# Substitutions in an antibody Fv against a Sphingomonas Rap1a domain protein

The target was the Rap1a immunity protein domain-containing protein from an unclassified Sphingomonas.

Target sequence: MSVGTFLTRADALKAQGIGAMLSPEFAALRDEAKAATRQLRAEDEARRAAGKRPIACVPEGSSVGIMKMLDGLNALSPAEKKQPLKDGYARVLAKRYPCG

Starting Fv, numbered sequentially along each chain: VH: EVKLHQSGAELVNPGASVKISCKAPGYTFKDYKMEWVKQRPGHGLEWIGEIKLDNGATNYNEKFKDKATFTADTSSNTAYMQLSSLTSDDSAVYYCAKGFIGYWGQGTTVTVSS VL: DIELTQSPSSMYASLGERVTITCKASQDIEGDLNWFQQKPGKSPKTLIYHAELLADGVPSRFSGSGSGQDYSLIISSLEFEDMGIYYCLQYDELPYTFGGGTKLELK

The predicted pose of the binder on its target:
């Protein structure tokens, strides 16, 4: 799923208020966001094991809240919004938690 | 607005069973799943488990898997929880909930007499 | 199972004060957290869903924040009707688990 598609679907859920939680769409987008985060953590673990610079330096036990993530994704360029959600998450996390 | 309506209070003997109903509005009934929650003074709130209302699939908290049984009747938009082999530890208020426990029923008080 | 630790377990506050209640998870729960208010003899009422989102009809003096393991419920200016017990819930992993509650009383 592209960043742009995720943003469109997330905006539609947000407009429904708490009623969005009744929808399978909420569970689906939540699972997409979780998958993106977990893939990035695994990639950074592999980079560190290989002695490479990680994508981001997120403090242990921390994550970006959904509202700040959506703001970060919305601020991406149109070209970046055509990329997979994982890559959008990577750009937002790298900006927020740089590794020096 | 989603309103979950539960069956009334129950006074039951030890060793008996009780079946609590939870009716959801028809337009929301098949929306994912129904959750069940137990509340006792001194034990806080405990998630009992859930039933997926489209296919009947269940997930039980390990603590309650031998105590609670979930069913659903799509034609009446009603989910059920049966509690078996009742003891005084089962005296509590029981809630149904939907939407990742975003919407709550009014609660059903179960009192197991001695 | 994911443990949720609420702090404080009870507190007194005055009308108009800013109140903060915290919920700490034993692991990252990725914002999968709701906040509830319960008054005596009543069912819980959802205030905040998904850590940060205000439920319909809830006064704007309530807000939620946090990510990872650390979450907060904030009442910007305490009102008399805000007395009760507040709970957090995580729905990140089964079994879903609740915090132990925070009793909020008028000073």

All structures and binding changes described here were predicted by computation, and none was measured.

## Trial 1

Heavy-chain F100W and light-chain Y91F were predicted to diminish binding greatly relative to the starting design, which remained the parent. Heavy-chain Phe100, in CDR-H3, had rested against target Met21, Phe26 and Ala27. Light-chain Tyr91, in CDR-L3, had contacted target Met21 and Arg30, with its backbone hydrogen-bonded to the arginine. The variant could not be placed reliably on the target. Tryptophan may have crowded the shared patch around Met21, but its effect could not be separated from the loss of the tyrosine hydroxyl.

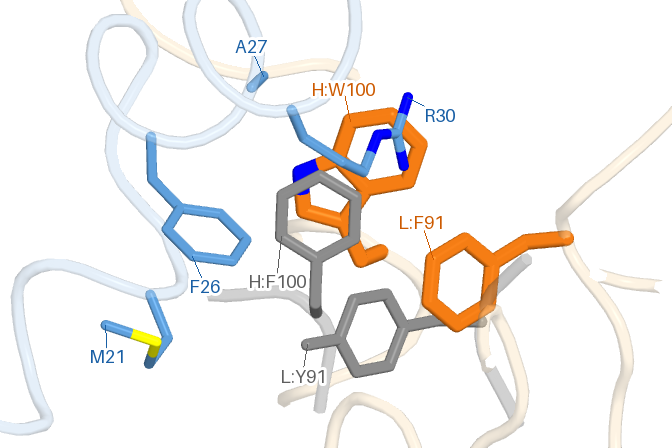
Heavy-chain F100W and light-chain Y91F, with old side chains in gray, new ones in orange, and target Met21, Phe26, Ala27 and Arg30 in blue. In every panel, a dashed line is a polar contact in that particular model; a bond that most other predictions lack is treated as absent in the text.

## Trial 2

Light-chain D56W and Y91F came out behind in the prediction and were dropped. Light-chain Asp56, in CDR-L2, had only grazed target Gln16, Gly17 and Ile18, and tryptophan likewise just brushed Ile18. Light-chain Phe91 kept the tyrosine's contacts and added target Phe26. The contacts therefore did not explain the loss.

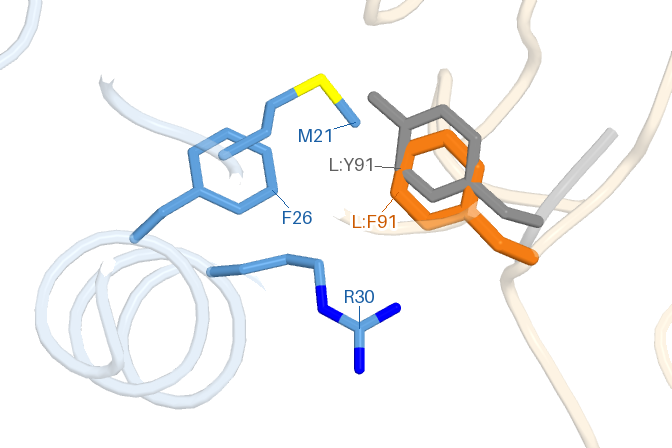
Light-chain Y91F beside target Met21, Phe26 and Arg30.

## Trial 3

Pairing heavy-chain G99V with light-chain Y49M gave a large predicted loss, and the parent stood. Heavy-chain Gly99 had lain at the fringe of target Met21 and Leu22. Light-chain Tyr49, a framework residue, had covered target Gly17, Ile18 and Met21 and hydrogen-bonded to the backbone of Gly17 and Ile18. No dependable complex emerged for the variant. Methionine's lack of a ring and hydroxyl was one plausible cause, and crowding of CDR-H3 by valine another.

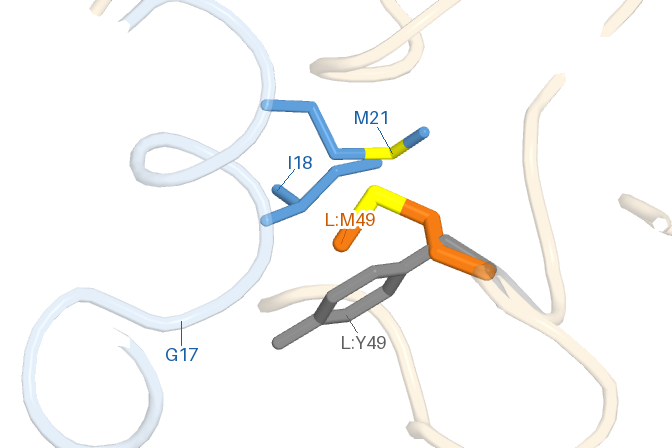
Light-chain Y49M, with the variant overlaid on the parent's pose, near target Gly17, Ile18 and Met21.

## Trial 4

Light-chain D32F, made alone, was computed to be strongly unfavorable and was not kept. Light-chain Asp32, in CDR-L1, had formed salt bridges with target Arg30 and Lys34. Phenylalanine still lay against both side chains but could not balance their charge, and light-chain His50 also lost contact with target Phe26. This suggested that the target's basic patch needed an acidic partner, for which nonpolar contact was a poor replacement.

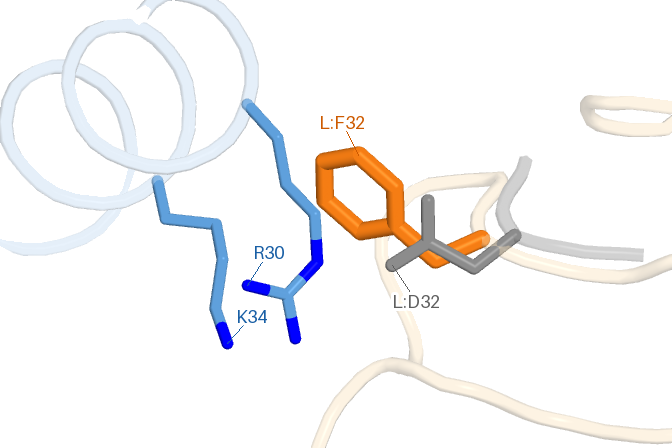
Light-chain D32F with target Arg30 and Lys34.

## Trial 5

Light-chain Y49V and D92T came out far behind in the prediction, leaving the parent unchanged. The variant had no reliable placement, so only the old contacts offered clues. A valine side chain could not reproduce the hydrogen bonds from light-chain Tyr49 to the target backbone at Gly17 and Ile18. Neutral threonine could not replace the salt bridge from light-chain Asp92 to target Lys34. Either change might have accounted for the result.

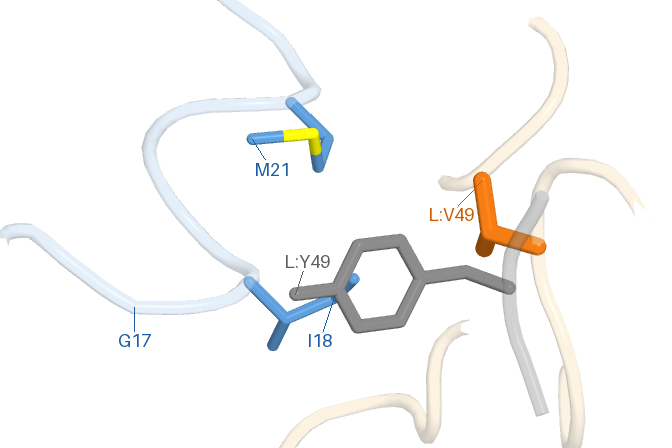
Light-chain Y49V near target Gly17, Ile18 and Met21.

## Trial 6

Heavy-chain Y32V and Y103N were predicted to diminish binding and were set aside. In CDR-H1, heavy-chain Tyr32 had only skimmed target Leu22 and Ala27, whereas valine settled against Leu22 and Ser23. In CDR-H3, heavy-chain Tyr103 had spanned target Ile18, Gly19 and Leu22, with a hydrogen bond to the Gly19 backbone. The shorter asparagine retained only Leu22, which seemed the likelier source of the loss. Light-chain Glu30 also stopped resting against target Lys34.

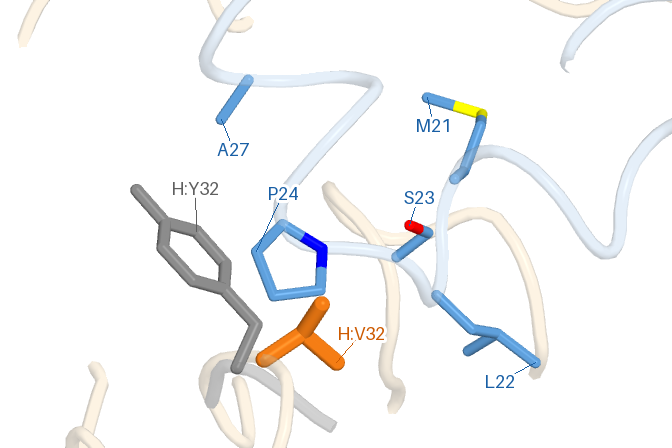
Heavy-chain Y32V with target Met21, Leu22, Ser23, Pro24 and Ala27.

## Trial 7

A large predicted loss followed light-chain L53V and D92E, and neither was retained. Light-chain Leu53, in CDR-L2, had contacted target Met67, while light-chain Asp92 had paired with target Lys34. The modelled complex was too uncertain to show what replaced these contacts. Valine may have fallen short of the methionine, or the longer glutamate may have misplaced an otherwise suitable charge.

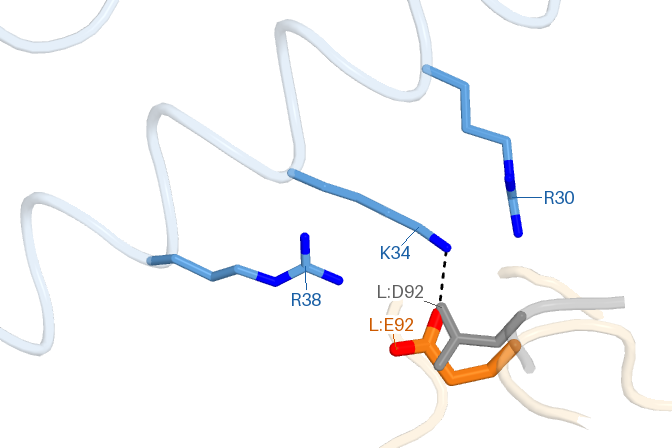
Light-chain D92E alongside target Arg30, Lys34 and Arg38.

## Trial 8

Heavy-chain F100Y and light-chain G31F were predicted to boost binding, and this variant became the parent. Heavy-chain Tyr100 stayed against target Met21 and Phe26 but gave up Ala27. Light-chain Gly31, in CDR-L1, had made no consistent contact, whereas phenylalanine lay along the target loop at Ser63, Val64 and Gly65.

Elsewhere, light-chain Glu30 lost its salt bridge to target Arg41, light-chain His50 its contact with target Ile66, and light-chain Gly68 its backbone hydrogen bond to target Ser63. A flat ring can approach the backbone closely at a glycine, so the new loop contact may have outweighed these costs, although neither substitution was tested alone.

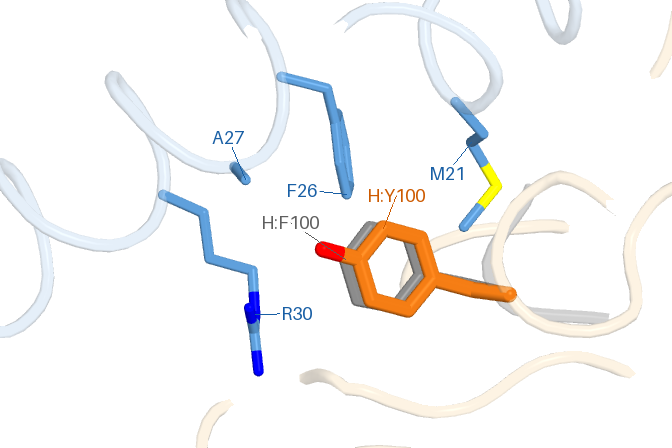
Heavy-chain F100Y with target Met21, Phe26, Ala27 and Arg30.

## Trial 9

The single substitution heavy-chain G102A produced a predicted gain and was carried forward. Heavy-chain Gly102, in CDR-H3, had scarcely reached target Ile18, while alanine contacted both Ile18 and Met21. Its methyl group probably filled a small gap beside these hydrophobic side chains. Farther away, light-chain Phe31 lost target Val64, and the hydrogen bond from light-chain Ser67 moved from the backbone of target Ser63 to its side chain.

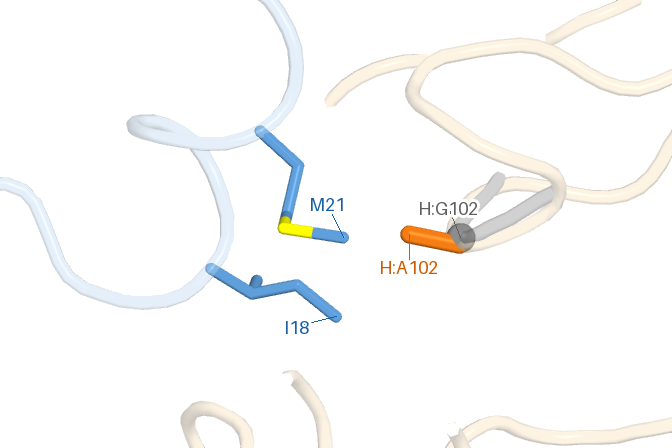
Heavy-chain G102A next to target Ile18 and Met21.

## Trial 10

Heavy-chain A102I with Y103F was computed to be unfavorable, so the parent stayed. Heavy-chain Ile102 reached the same target residues as alanine, Ile18 and Met21. Heavy-chain Phe103 held target Ile18 and Leu22 but lost both the contact and the hydrogen bond with Gly19. Light-chain Tyr49 also ceased to lie against target Gly17. Light-chain Phe31 and Ser67 gained packing around target Ser63, though Ser67 lost its hydrogen bond there. The missing hydroxyl, the bulk of isoleucine, or both could have been responsible.

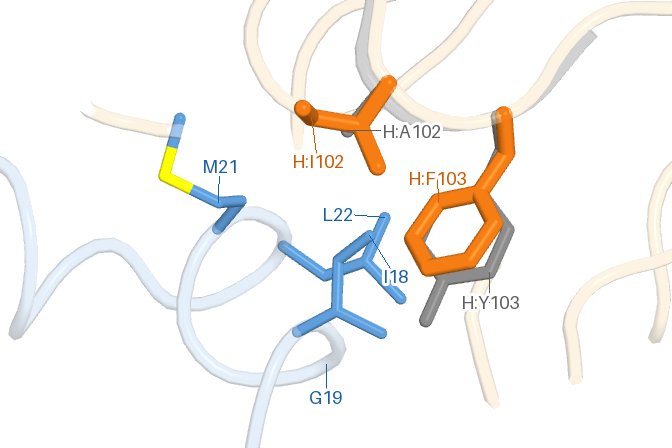
Heavy-chain Y103F and A102I with target Ile18, Gly19, Met21 and Leu22.

## Trial 11

With light-chain F31L and D32Y, the design came out behind in the prediction and was discarded. Light-chain Leu31 kept the contacts that phenylalanine made in this parent, with target Gly65 and Ile66. Light-chain Tyr32 lay against target Arg30 and Lys34 and hydrogen-bonded to the Arg30 backbone, but the aspartate's salt bridges were gone. So were the contacts of light-chain Glu30 with target Lys34 and Arg38. New heavy-chain contacts with target Pro24, Ala27 and Arg30 apparently did not compensate. As in trial 4, lost charge pairing was a likely explanation.

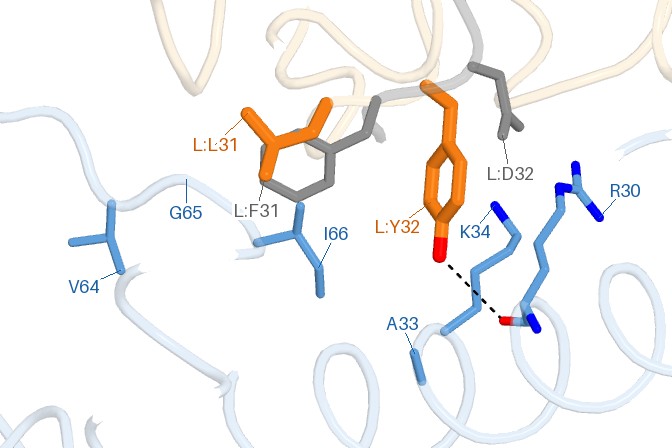
Light-chain D32Y and F31L with target Arg30, Ala33, Lys34, Val64, Gly65 and Ile66.

## Trial 12

Heavy-chain Y32R and light-chain E52K were predicted to diminish binding sharply and were not adopted. Heavy-chain Tyr32 rested on target Leu22 and Ser23 in this parent, but arginine found no lasting partner. Light-chain Glu52, in CDR-L2, had contacted target Gly65 and Ile66 and hydrogen-bonded to the backbone of Ile66 and Met67, whereas lysine merely grazed Met67. A carboxylate can accept hydrogen bonds from backbone amides and lysine cannot, which may explain much of the loss.

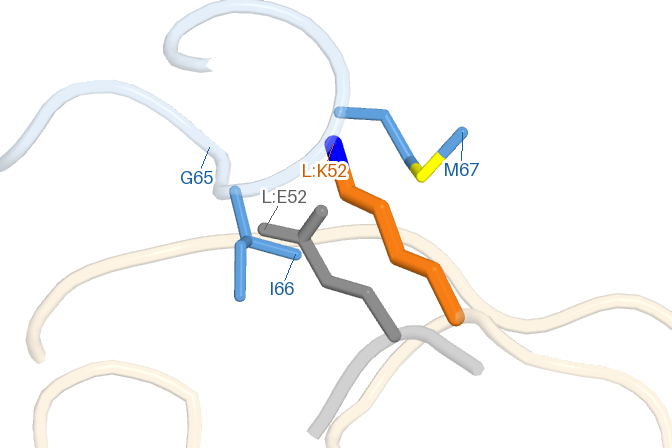
Light-chain E52K near target Gly65, Ile66 and Met67.

## Trial 13

Heavy-chain Y32S and light-chain L53F came out ahead in the prediction, giving a new parent. Heavy-chain Ser32 gave up the tyrosine's contacts with target Leu22 and Ser23 and formed no stable ones. Light-chain Leu53 had by now only brushed target Met67, while phenylalanine engaged Lys14, Ile66 and Met67. The larger ring plausibly suited those nonpolar side chains and the aliphatic part of the lysine, though a contribution from the serine could not be excluded.

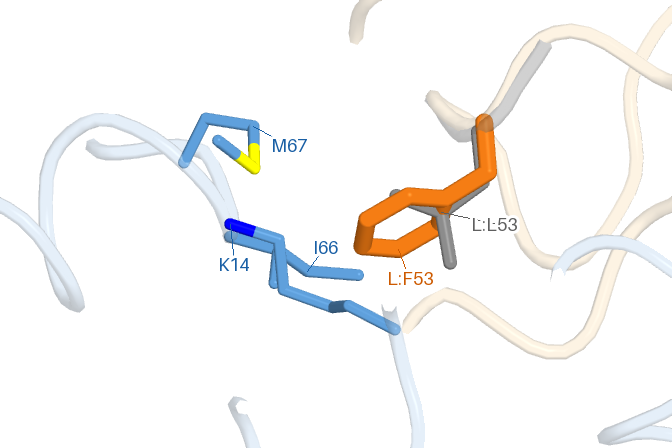
Light-chain L53F with target Lys14, Ile66 and Met67.

## Trial 14

Light-chain E30K and Y91L were computed to be highly unfavorable, and the parent was retained. Light-chain Glu30 had leaned on target Lys34 and formed a salt bridge with Arg38, while lysine made no persistent contact. The Fv also adopted a different pose. Light-chain Tyr91 had met target Met21, Phe26 and Arg30, but leucine lay against target Arg53, with its backbone hydrogen-bonded to target Arg47. Charge repulsion and loss of the ring may both have disfavored the original arrangement.

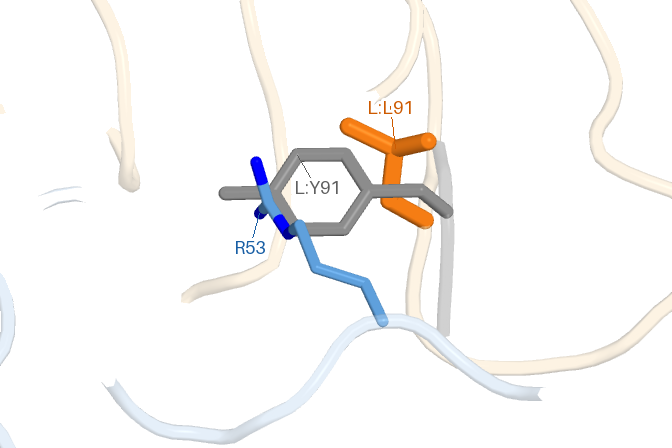
Light-chain Y91L near target Arg53, with the parent overlaid on the new pose.

## Trial 15

Light-chain E52H plus Y91V brought a large predicted loss and was rejected. Light-chain His52 still touched target Gly65 and Ile66 but lacked glutamate's hydrogen bonds to the target backbone. Light-chain Val91 preserved the backbone hydrogen bond to target Arg30 while losing Met21 and Phe26. Light-chain Asp92 gained a backbone hydrogen bond to target Arg30, and light-chain His50 lost target Ile66. Each substitution removed interactions, so both may have contributed.

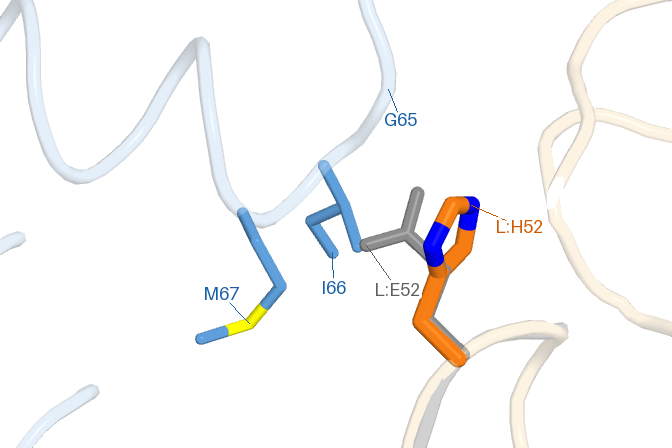
Light-chain E52H beside target Gly65, Ile66 and Met67.

## Trial 16

The variant carrying light-chain D32Y and Y91R came out far behind in the prediction and went no further. No trustworthy bound arrangement was found. Tyrosine removed the acid that had paired with target Arg30 and Lys34, and arginine replaced the ring that had met target Met21 and Phe26. Together they made the Fv more positive opposite a basic surface, probably a poor match.

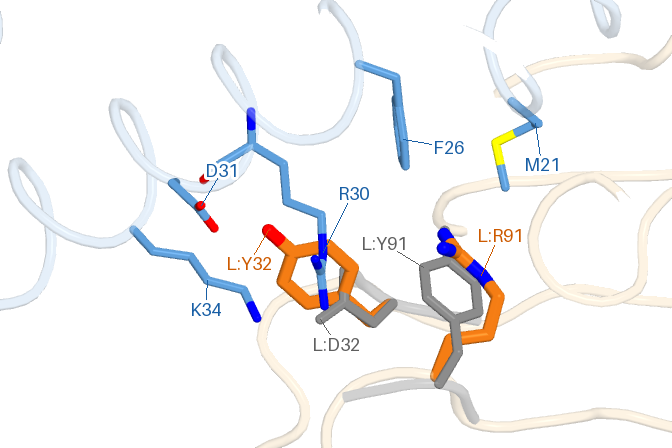
Light-chain D32Y and Y91R, with the variant overlaid on the parent's pose, near target Met21, Phe26, Arg30, Asp31 and Lys34.

## Trial 17

Light-chain F31V and Y91N were predicted to diminish binding greatly, and the parent held. Light-chain Val31 hardly reached target Gly65 and Ile66, which phenylalanine had covered. Light-chain Asn91 kept the backbone hydrogen bond to target Arg30 but lost Met21 and Phe26, and light-chain Phe53 lost target Lys14. A salt bridge to target Arg41 and hydrogen bonds to target Ser63 returned, but these polar contacts seemingly could not make up for the aromatic packing.

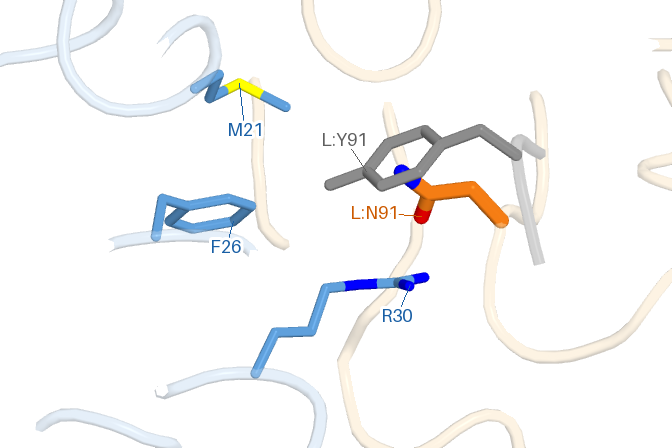
Light-chain Y91N with target Met21, Phe26 and Arg30.

## Trial 18

Heavy-chain G99E and light-chain F31L were computed to be strongly unfavorable and were not kept. Heavy-chain Glu99 pressed against target Met21 and Leu22, which glycine had only skirted. Light-chain Leu31 retained target Gly65 and Ile66, while the packing of light-chain Tyr91 shifted from target Phe26 to Arg30. Placing a charge against hydrophobic side chains probably cost more than the added contact returned. F31L had also accompanied a predicted loss in trial 11, however, and may have contributed.

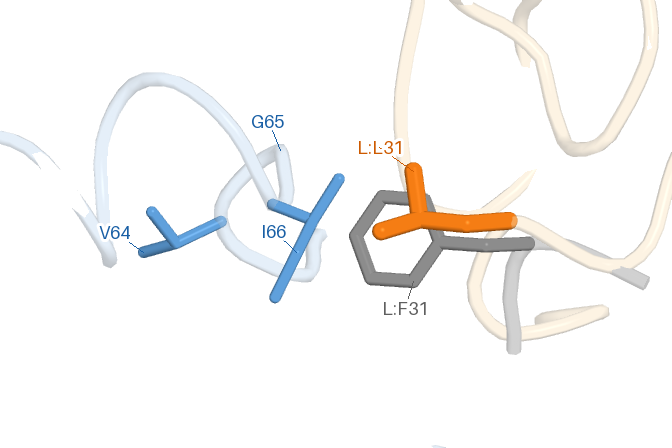
Light-chain F31L beside target Val64, Gly65 and Ile66.

## The resulting design

The best design was the one from trial 13, which came out far ahead of the start in the prediction and had a confidently modelled interface. It carried heavy-chain Y32S, F100Y and G102A, and light-chain G31F and L53F.

Final sequence: VH: EVKLHQSGAELVNPGASVKISCKAPGYTFKDSKMEWVKQRPGHGLEWIGEIKLDNGATNYNEKFKDKATFTADTSSNTAYMQLSSLTSDDSAVYYCAKGYIAYWGQGTTVTVSS VL: DIELTQSPSSMYASLGERVTITCKASQDIEFDLNWFQQKPGKSPKTLIYHAEFLADGVPSRFSGSGSGQDYSLIISSLEFEDMGIYYCLQYDELPYTFGGGTKLELK

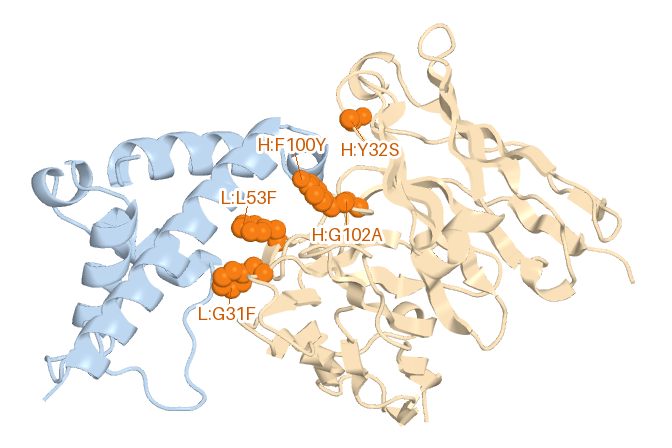
The whole final complex, with the target in pale blue, the Fv in pale orange and side chains that differ from the start as orange spheres.

## What the predictions favored

On the target's hydrophobic patch of Ile18, Met21, Leu22 and Phe26, the predictions favored aromatic side chains: heavy-chain Tyr100 and Tyr103, and light-chain Tyr49 and Tyr91. Of these, Tyr103 and Tyr49 also hydrogen-bonded to the target backbone. Heavy-chain position 102 suited a small nonpolar residue, and alanine there was the only predicted gain traced to a single substitution.

Opposite target Arg30, Lys34, Arg38 and Arg41, the favored residues were acids: light-chain Asp28, Glu30, Asp32 and Asp92. The evidence was most direct for Asp32, and Asp28 was never varied. Around target Gly65, Ile66 and Met67, the predictions favored rings at light-chain positions 31 and 53, with light-chain Glu52 accepting hydrogen bonds from the target backbone.

The predictions argued against replacing those acids with aromatic or basic residues, shrinking the rings at light-chain positions 31, 49 and 91 or heavy-chain position 103, and enlarging heavy-chain Gly99. Most of these warnings came from paired substitutions, so they apply more firmly to the combinations than to any one position.